# Shaping a minibinder against a Nocardia phosphotransferase

## The starting design and how it sits

The starting design is a helical minibinder of 88 residues. Its target is a phosphotransferase from Nocardia terpenica, or possibly one domain of it.

Target sequence: MVSETRSEPDRGGRFGAVYVITGVQAAGKSTVAQALAERLPRSAHISGDTFRRFMVGGRVEMSPDPSPEALRQLRLRYRLAARSADEYAGAGFTAIVQDVILGPELSYLIDRIHTRPLYVVVLAPRPEVVAQRESARTKTAYGPYTIADLDTILREDTPHLGLWLDSSDLTVDETVDRILAARPLHR

Starting design: MGRLLRLAAELAVAYDNANSEEGVDAMQEAFSELGHGMDDYEEEQEEAGLPPSEGEYTREEVEAFRALLAESSARLDELYAEIERARQ

Computed backbone of the complex, before any changes:
């Protein structure tokens, strides 16, 4: 059994699944998404930060009082991620969309993913754990937002859909184990 | 016939013929195609500064597409649950 992989969600069809992994910056989303992808025999890790970086000329960043253009670019990145996820899933890969998707934007993204099954995971470690992880990073991830600002948006404004997981005291592997055991949002 | 009308007709047919695992997968594909078509149409209308009901399709047609998507989504949940049970 040297090469046996863990079981993945499998209902016998030609389609892969889609996972959405969200949370505030420094919540461990990218590491968890990559580890989840590595457990699966056919998988694609789709980072929304990649789509942001693709915009070279004219990029406008989000801020607490964003311009209309910043919001248009944020939603462009979500539409690209959703369509890419459906394309990979149609090709038989499990697609894992990972980004900072807070407040009503979670519904915006989810409504544009048409693949089933669809899993949604919100990583919600305690803000003091996020603060620890952020202070240890060489690059500030938060820009003009405070950790409290983003935690408030996450907990108060984001629809309670899918698996909400306090990962504060979980390893990456334990977090992935919990994700693999989750129920889908759409079967 | 316009694109969304064709996609909606294809979904309606696939819905009625989802009697096997292959049929359910075909329904999922048709559902995704109409979903993407509606996403594209709504984006086009938003870019033009128009509500969906003032574009190529009437208000009644847009509402019918949305209703079909919602009904199909709920039905796919049921069908995939049935498939999962049958495999136990």

Binder helix 2 lies across target loop residues F15 and H114 and reaches a target helix carrying R79, R83 and D86. Binder helix 3 runs alongside, against target R116 and R187.

All structures and binding outcomes here are computational predictions, not measured in any experiment. Each design is made from the running best and compared with it, beginning with the starting design. Residues belong to the binder unless marked as the target's.

## The two contact helices

What does S32L+Y80E do, with one change on each helix?

Result: The pair is expected to hurt badly. S32 hydrogen-bonds to the backbone of target H114, and Y80 rests against target R11, R116 and R187. With leucine and glutamate there, the binder cannot be placed reliably. Added bulk at 32 or the missing ring at 80 could be responsible.

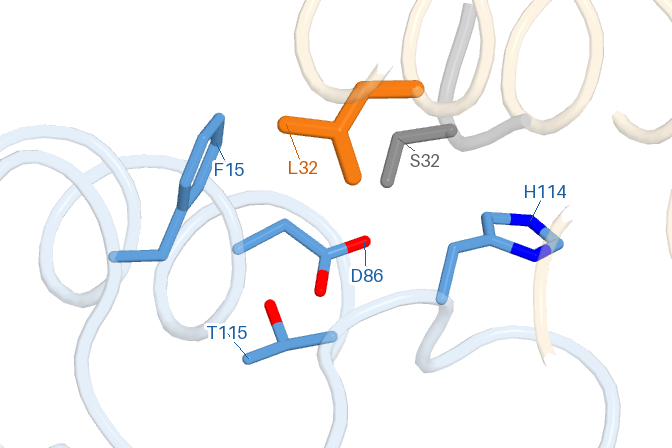
S32L near target F15, D86, H114 and T115, with the old side chain gray, the new one orange and target residues blue. Each close-up shows one of several predicted models, with close polar atoms joined by dashes; a bond that most other predictions lack is treated as absent in the text.

How does S73W on helix 3 fare?

Result: This change is expected to help, and the design becomes the running best. Serine hydrogen-bonds to target R116, whereas tryptophan lies against target R116, L185 and R187. Among other adjustments, Q28 gains a hydrogen bond to the backbone of target R116, while D77 loses its salt bridge to that arginine. The broader packing may outweigh the lost polar contacts.

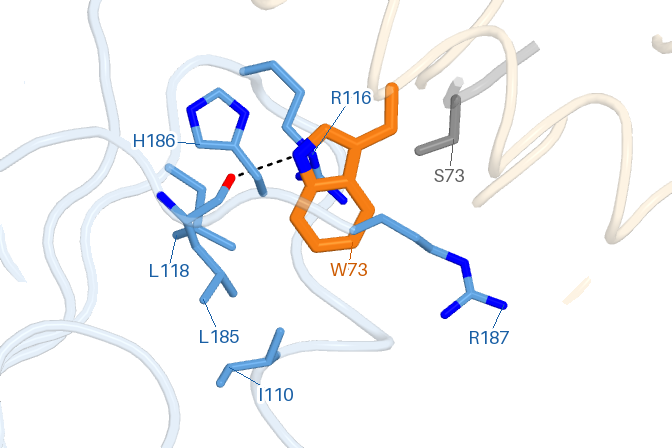
S73W among target R116, L118, L185 and R187.

What follows from F31H+E43L on helix 2?

Result: Together they are expected to help, and both join W73 in the running best. F31 touches target H114 and R116, while histidine keeps only the first contact. At 43, a salt bridge to target R79 gives way to leucine packing, plausibly along the arginine's hydrocarbon stem. Neither change can be credited separately.

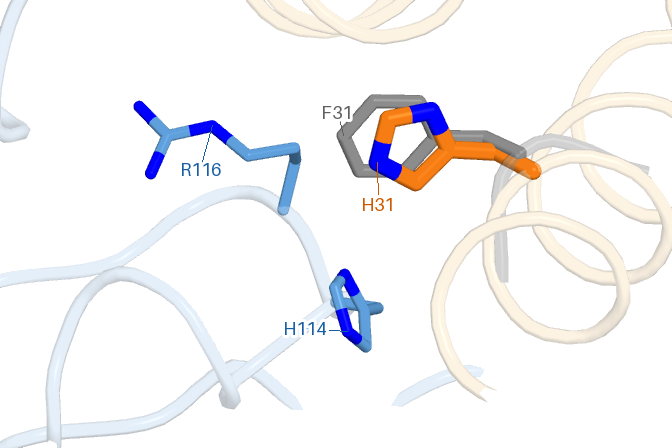
F31H beside target H114 and R116.

## Around the target's H114 loop

What happens with D39I?

Result: It is expected to hurt severely. D39, on helix 2, sits against target R112 and H114 and hydrogen-bonds to the histidine. The isoleucine design has no dependable bound arrangement, suggesting that a branched hydrocarbon is a poor substitute for a carboxylate in this polar, positive patch.

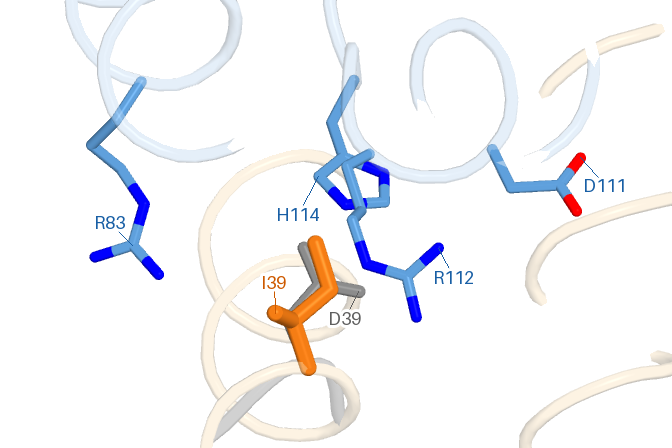
D39I laid onto the earlier design's pose, near target R83, D111, R112 and H114.

How does W73R compare?

Result: Binding is expected to stay about the same, so W73 remains. In the running best, tryptophan contacts target R116, L118 and R187. Arginine still packs against target R116 and adds a hydrogen bond to the backbone of target H114, but it brings two positive charges close together. S32 also loses its bond to that backbone. Gains and losses may roughly cancel.

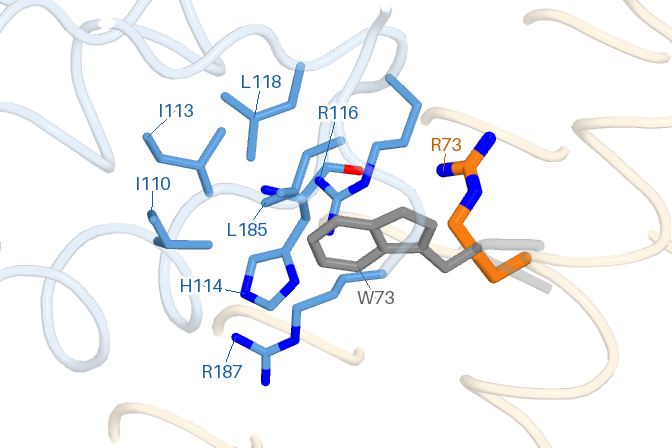
W73R with target H114, R116, L118 and R187.

What is the effect of Q28F on helix 2?

Result: This change is expected to hurt a great deal. Glutamine hydrogen-bonds to the target backbone at H114 and R116, which phenylalanine cannot do. The binder shifts, the ring settles against target F15, A89 and G90, and D25 and S32 lose contacts too. The amide probably helps align helix 2 with the loop.

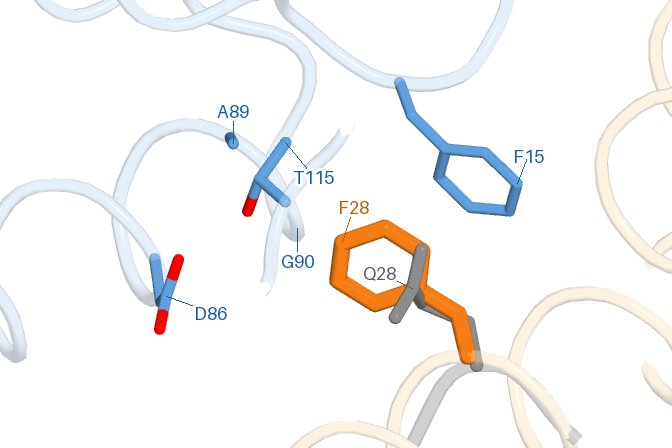
Q28F near target F15, A89, G90 and T115, with the old binder laid onto the new pose.

What about a different ring at 31, with H31Y?

Result: No appreciable difference is expected, and H31 stays. Histidine leans on target H114, and tyrosine reaches target R116 as well. That resembles the earlier phenylalanine, so the extra reach seems to add little.

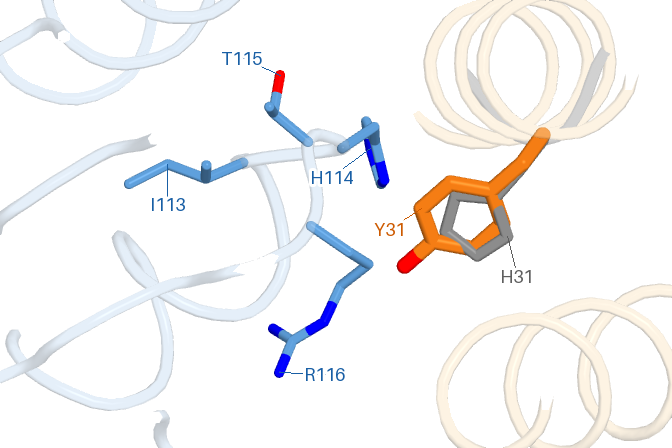
H31Y beside the target stretch from I113 to R116.

## Helix 2 beside target R83, D86 and R112

What do two tyrosines, H36Y+D40Y, do?

Result: They are expected to hurt. Like histidine, Y36 packs against target R83, D86 and H114 and hydrogen-bonds to the aspartate. Y40, however, finds no lasting contact to replace the salt bridge from D40 to target R83. That lost charge pair is a plausible cause, though Y36 may contribute.

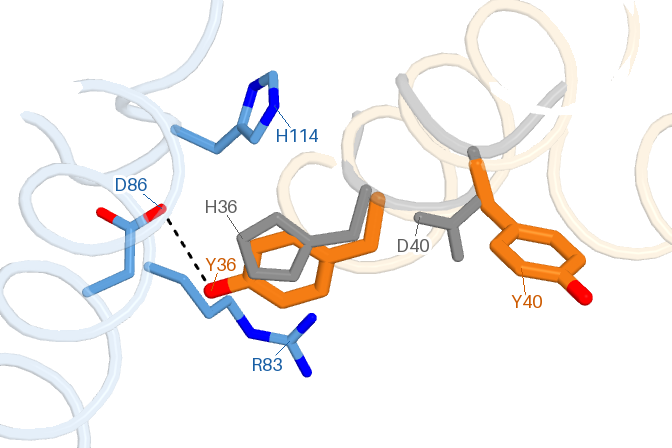
H36Y+D40Y facing target R83, D86 and H114.

How does the small, polar change D39T turn out?

Result: Threonine is expected to hurt greatly. It still touches target R112 but loses aspartate's packing and hydrogen bond with target H114. New contacts between the end of helix 3 and target D10 and R11 do not make up the difference. Taken with D39I, this suggests that the site favors the carboxylate's charge and geometry.

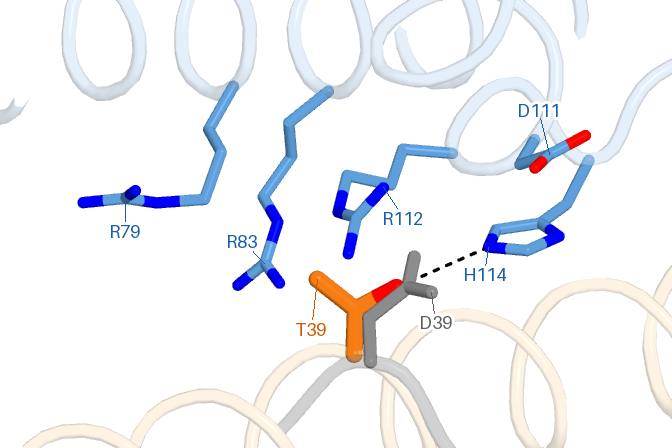
D39T among target R79, R83, D111, R112 and H114.

What comes of H36D+L43S?

Result: The combination is expected to hurt sharply. In the running best, H36 hydrogen-bonds to target D86 and L43 lies on target R79; the new design finds no convincing placement. Aspartate at 36 may be repelled by target D86, and serine offers less packing surface than leucine.

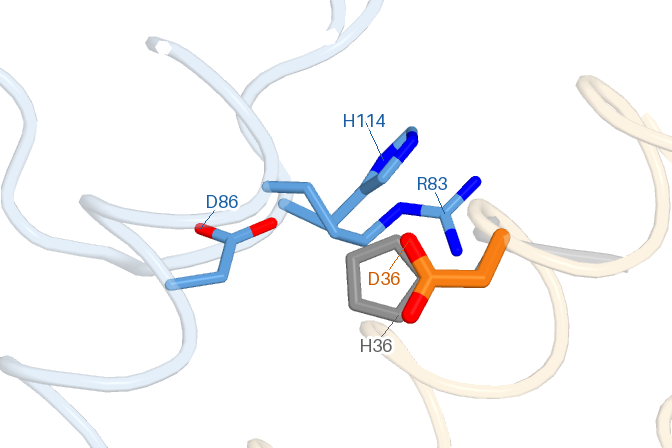
H36D laid onto the earlier design's pose, beside target R83, D86 and H114.

## Helix 1 and the contact with target R116

Where does L5E+W73S lead?

Result: The pair is expected to help, so the running best now carries E5, H31 and L43, with the original serine at 73. Position 5, on helix 1, has no consistent target contact before or after. S73 trades tryptophan's packing for a hydrogen bond to target R116.

The contacts do not explain the gain, particularly since S73W is favorable in an earlier background. Extra negative charge might suit this arginine-rich surface, but L5E is not tested alone.

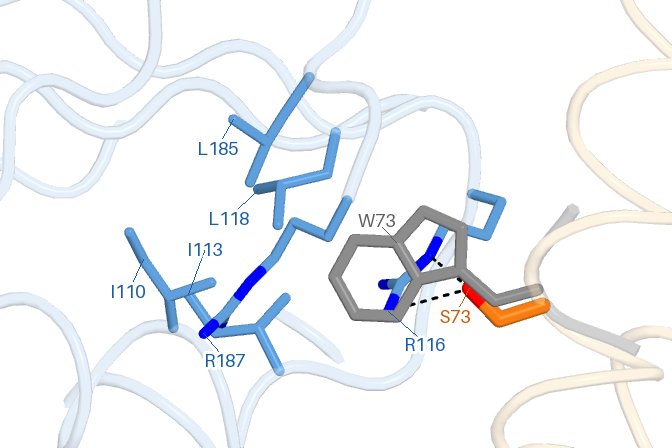
W73S near target R116, L118, L185 and R187.

## The middle of helix 2 and its surroundings

What does the charged pair H36E+L43K do?

Result: It is expected to hurt heavily. H36 normally bonds to target D86 and L43 packs against target R79, but this design's bound position is too uncertain to assign contacts. Each change would put like charges together, glutamate by the aspartate and lysine by the arginine, so either could contribute.

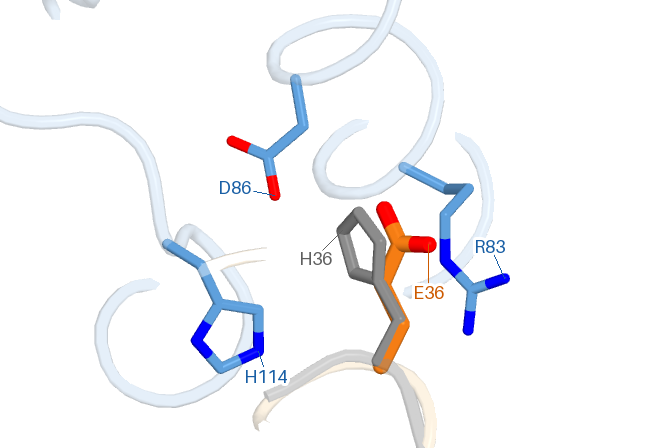
H36E laid onto the earlier design's pose, with target R83, D86 and H114.

And H36Y+L43E, at the same positions?

Result: These changes are expected to hurt. Tyrosine preserves histidine's contacts and E43 restores the salt bridge to target R79, while D39 loses its packing against target R112. The contacts offer no clear explanation. Leucine may suit 43 better, or tyrosine may fit less well at 36 than its contacts imply.

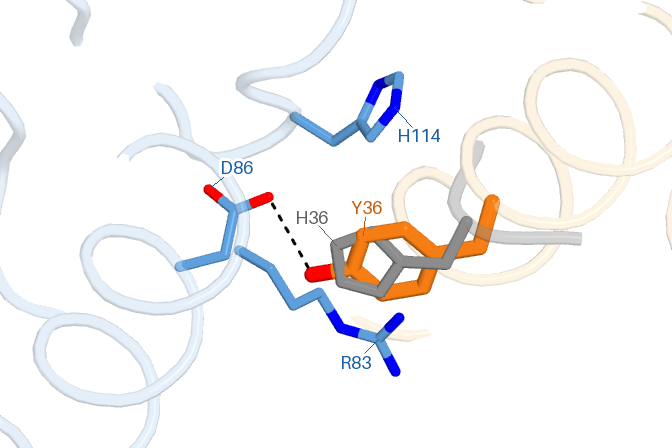
H36Y against target R83, D86 and H114.

How does H36Q+Y80V fare?

Result: This pairing is expected to hurt badly. Q36 touches target H114 but loses histidine's contacts with target R83 and D86. Y80 lies on target R116 and P117, whereas valine meets target R187. The binder moves, and Q28 loses its bond to the backbone of target R116, though it gains one to the side chain. Either ring, or both, may help seat the binder.

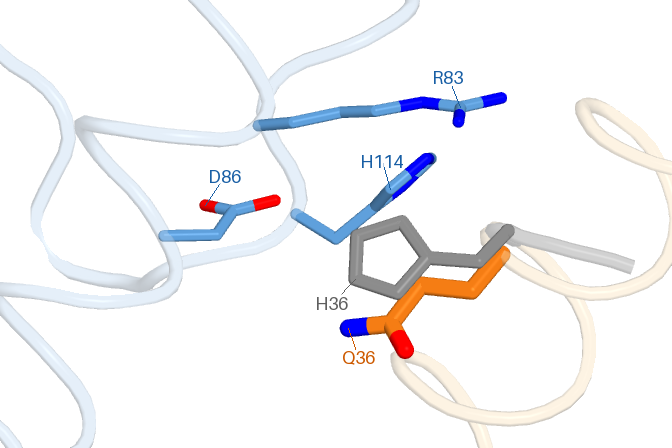
H36Q near target R83, D86 and H114.

What happens with two serines, G35S+D39S?

Result: They are expected to hurt severely. The G35 backbone and the D39 side chain both hydrogen-bond to target H114, and no trustworthy complex emerges once they are replaced. Losing the carboxylate could be enough, given the other changes at 39. A side chain at 35 might also crowd the histidine.

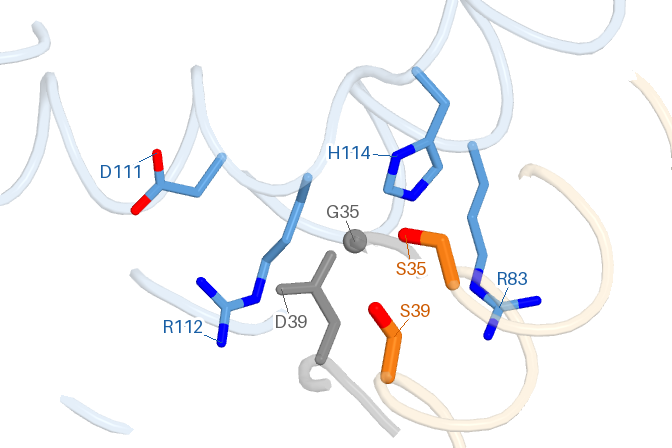
G35S+D39S laid onto the earlier design's pose, near target R83, D111, R112 and H114.

What is the effect of E22V+H36W?

Result: The pair is expected to leave binding essentially unchanged and is not carried forward. Neither glutamate nor valine at 22 makes sustained contact with the target. Tryptophan keeps histidine's packing against target R83, D86 and H114 and its hydrogen bond to the aspartate, probably because it too offers a ring NH.

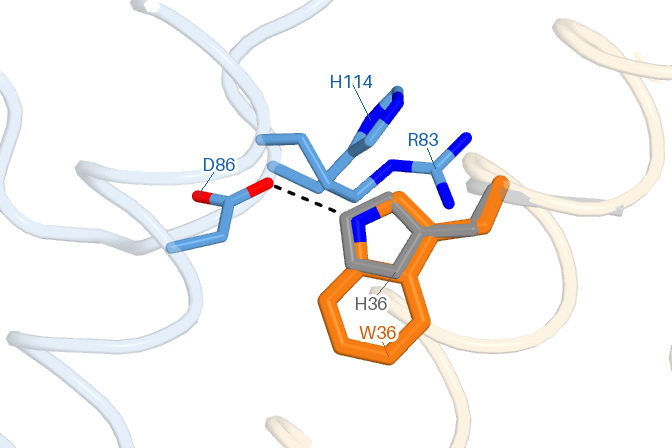
H36W beside target R83, D86 and H114.

## The whole interface

The best design overall is the start with L5E+F31H+E43L. It is predicted to bind far better than the starting design, and its interface is modeled with confidence.

Final design: MGRLERLAAELAVAYDNANSEEGVDAMQEAHSELGHGMDDYELEQEEAGLPPSEGEYTREEVEAFRALLAESSARLDELYAEIERARQ

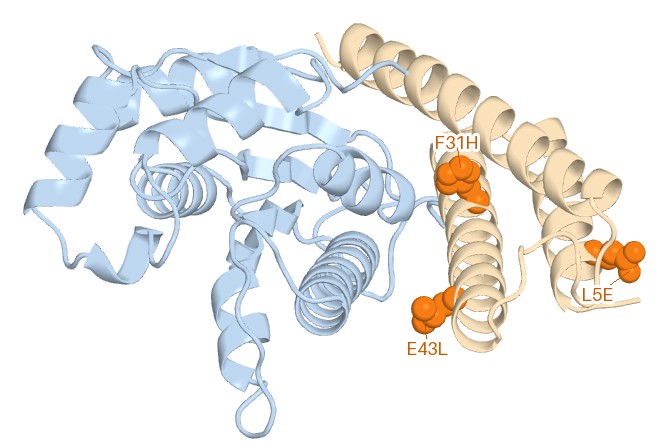
The final complex, with the target pale blue, the binder pale orange and the side chains of L5E+F31H+E43L as orange spheres.

## What this target wants from a binder

The predictions favor a binder that hydrogen-bonds to the target's H114 loop. The clearest evidence, from single changes, supports glutamine at 28 to meet the loop backbone and aspartate at 39 beside target R112 and H114.

Paired changes give more tentative support to glycine at 35, a ring NH at 36 facing target D86, aspartate at 40 opposite target R83, leucine at 43 against target R79, and tyrosine at 80 over target R116 and P117. There is more freedom at 31, where histidine and tyrosine fare alike, and at 73, which accommodates serine, tryptophan or arginine. Glutamate at 5 belongs to the best design, though its role is unresolved.

The predictions disfavor phenylalanine at 28, replacement of the aspartate at 39, and combinations that put an acid at 36 or remove the ring at 80.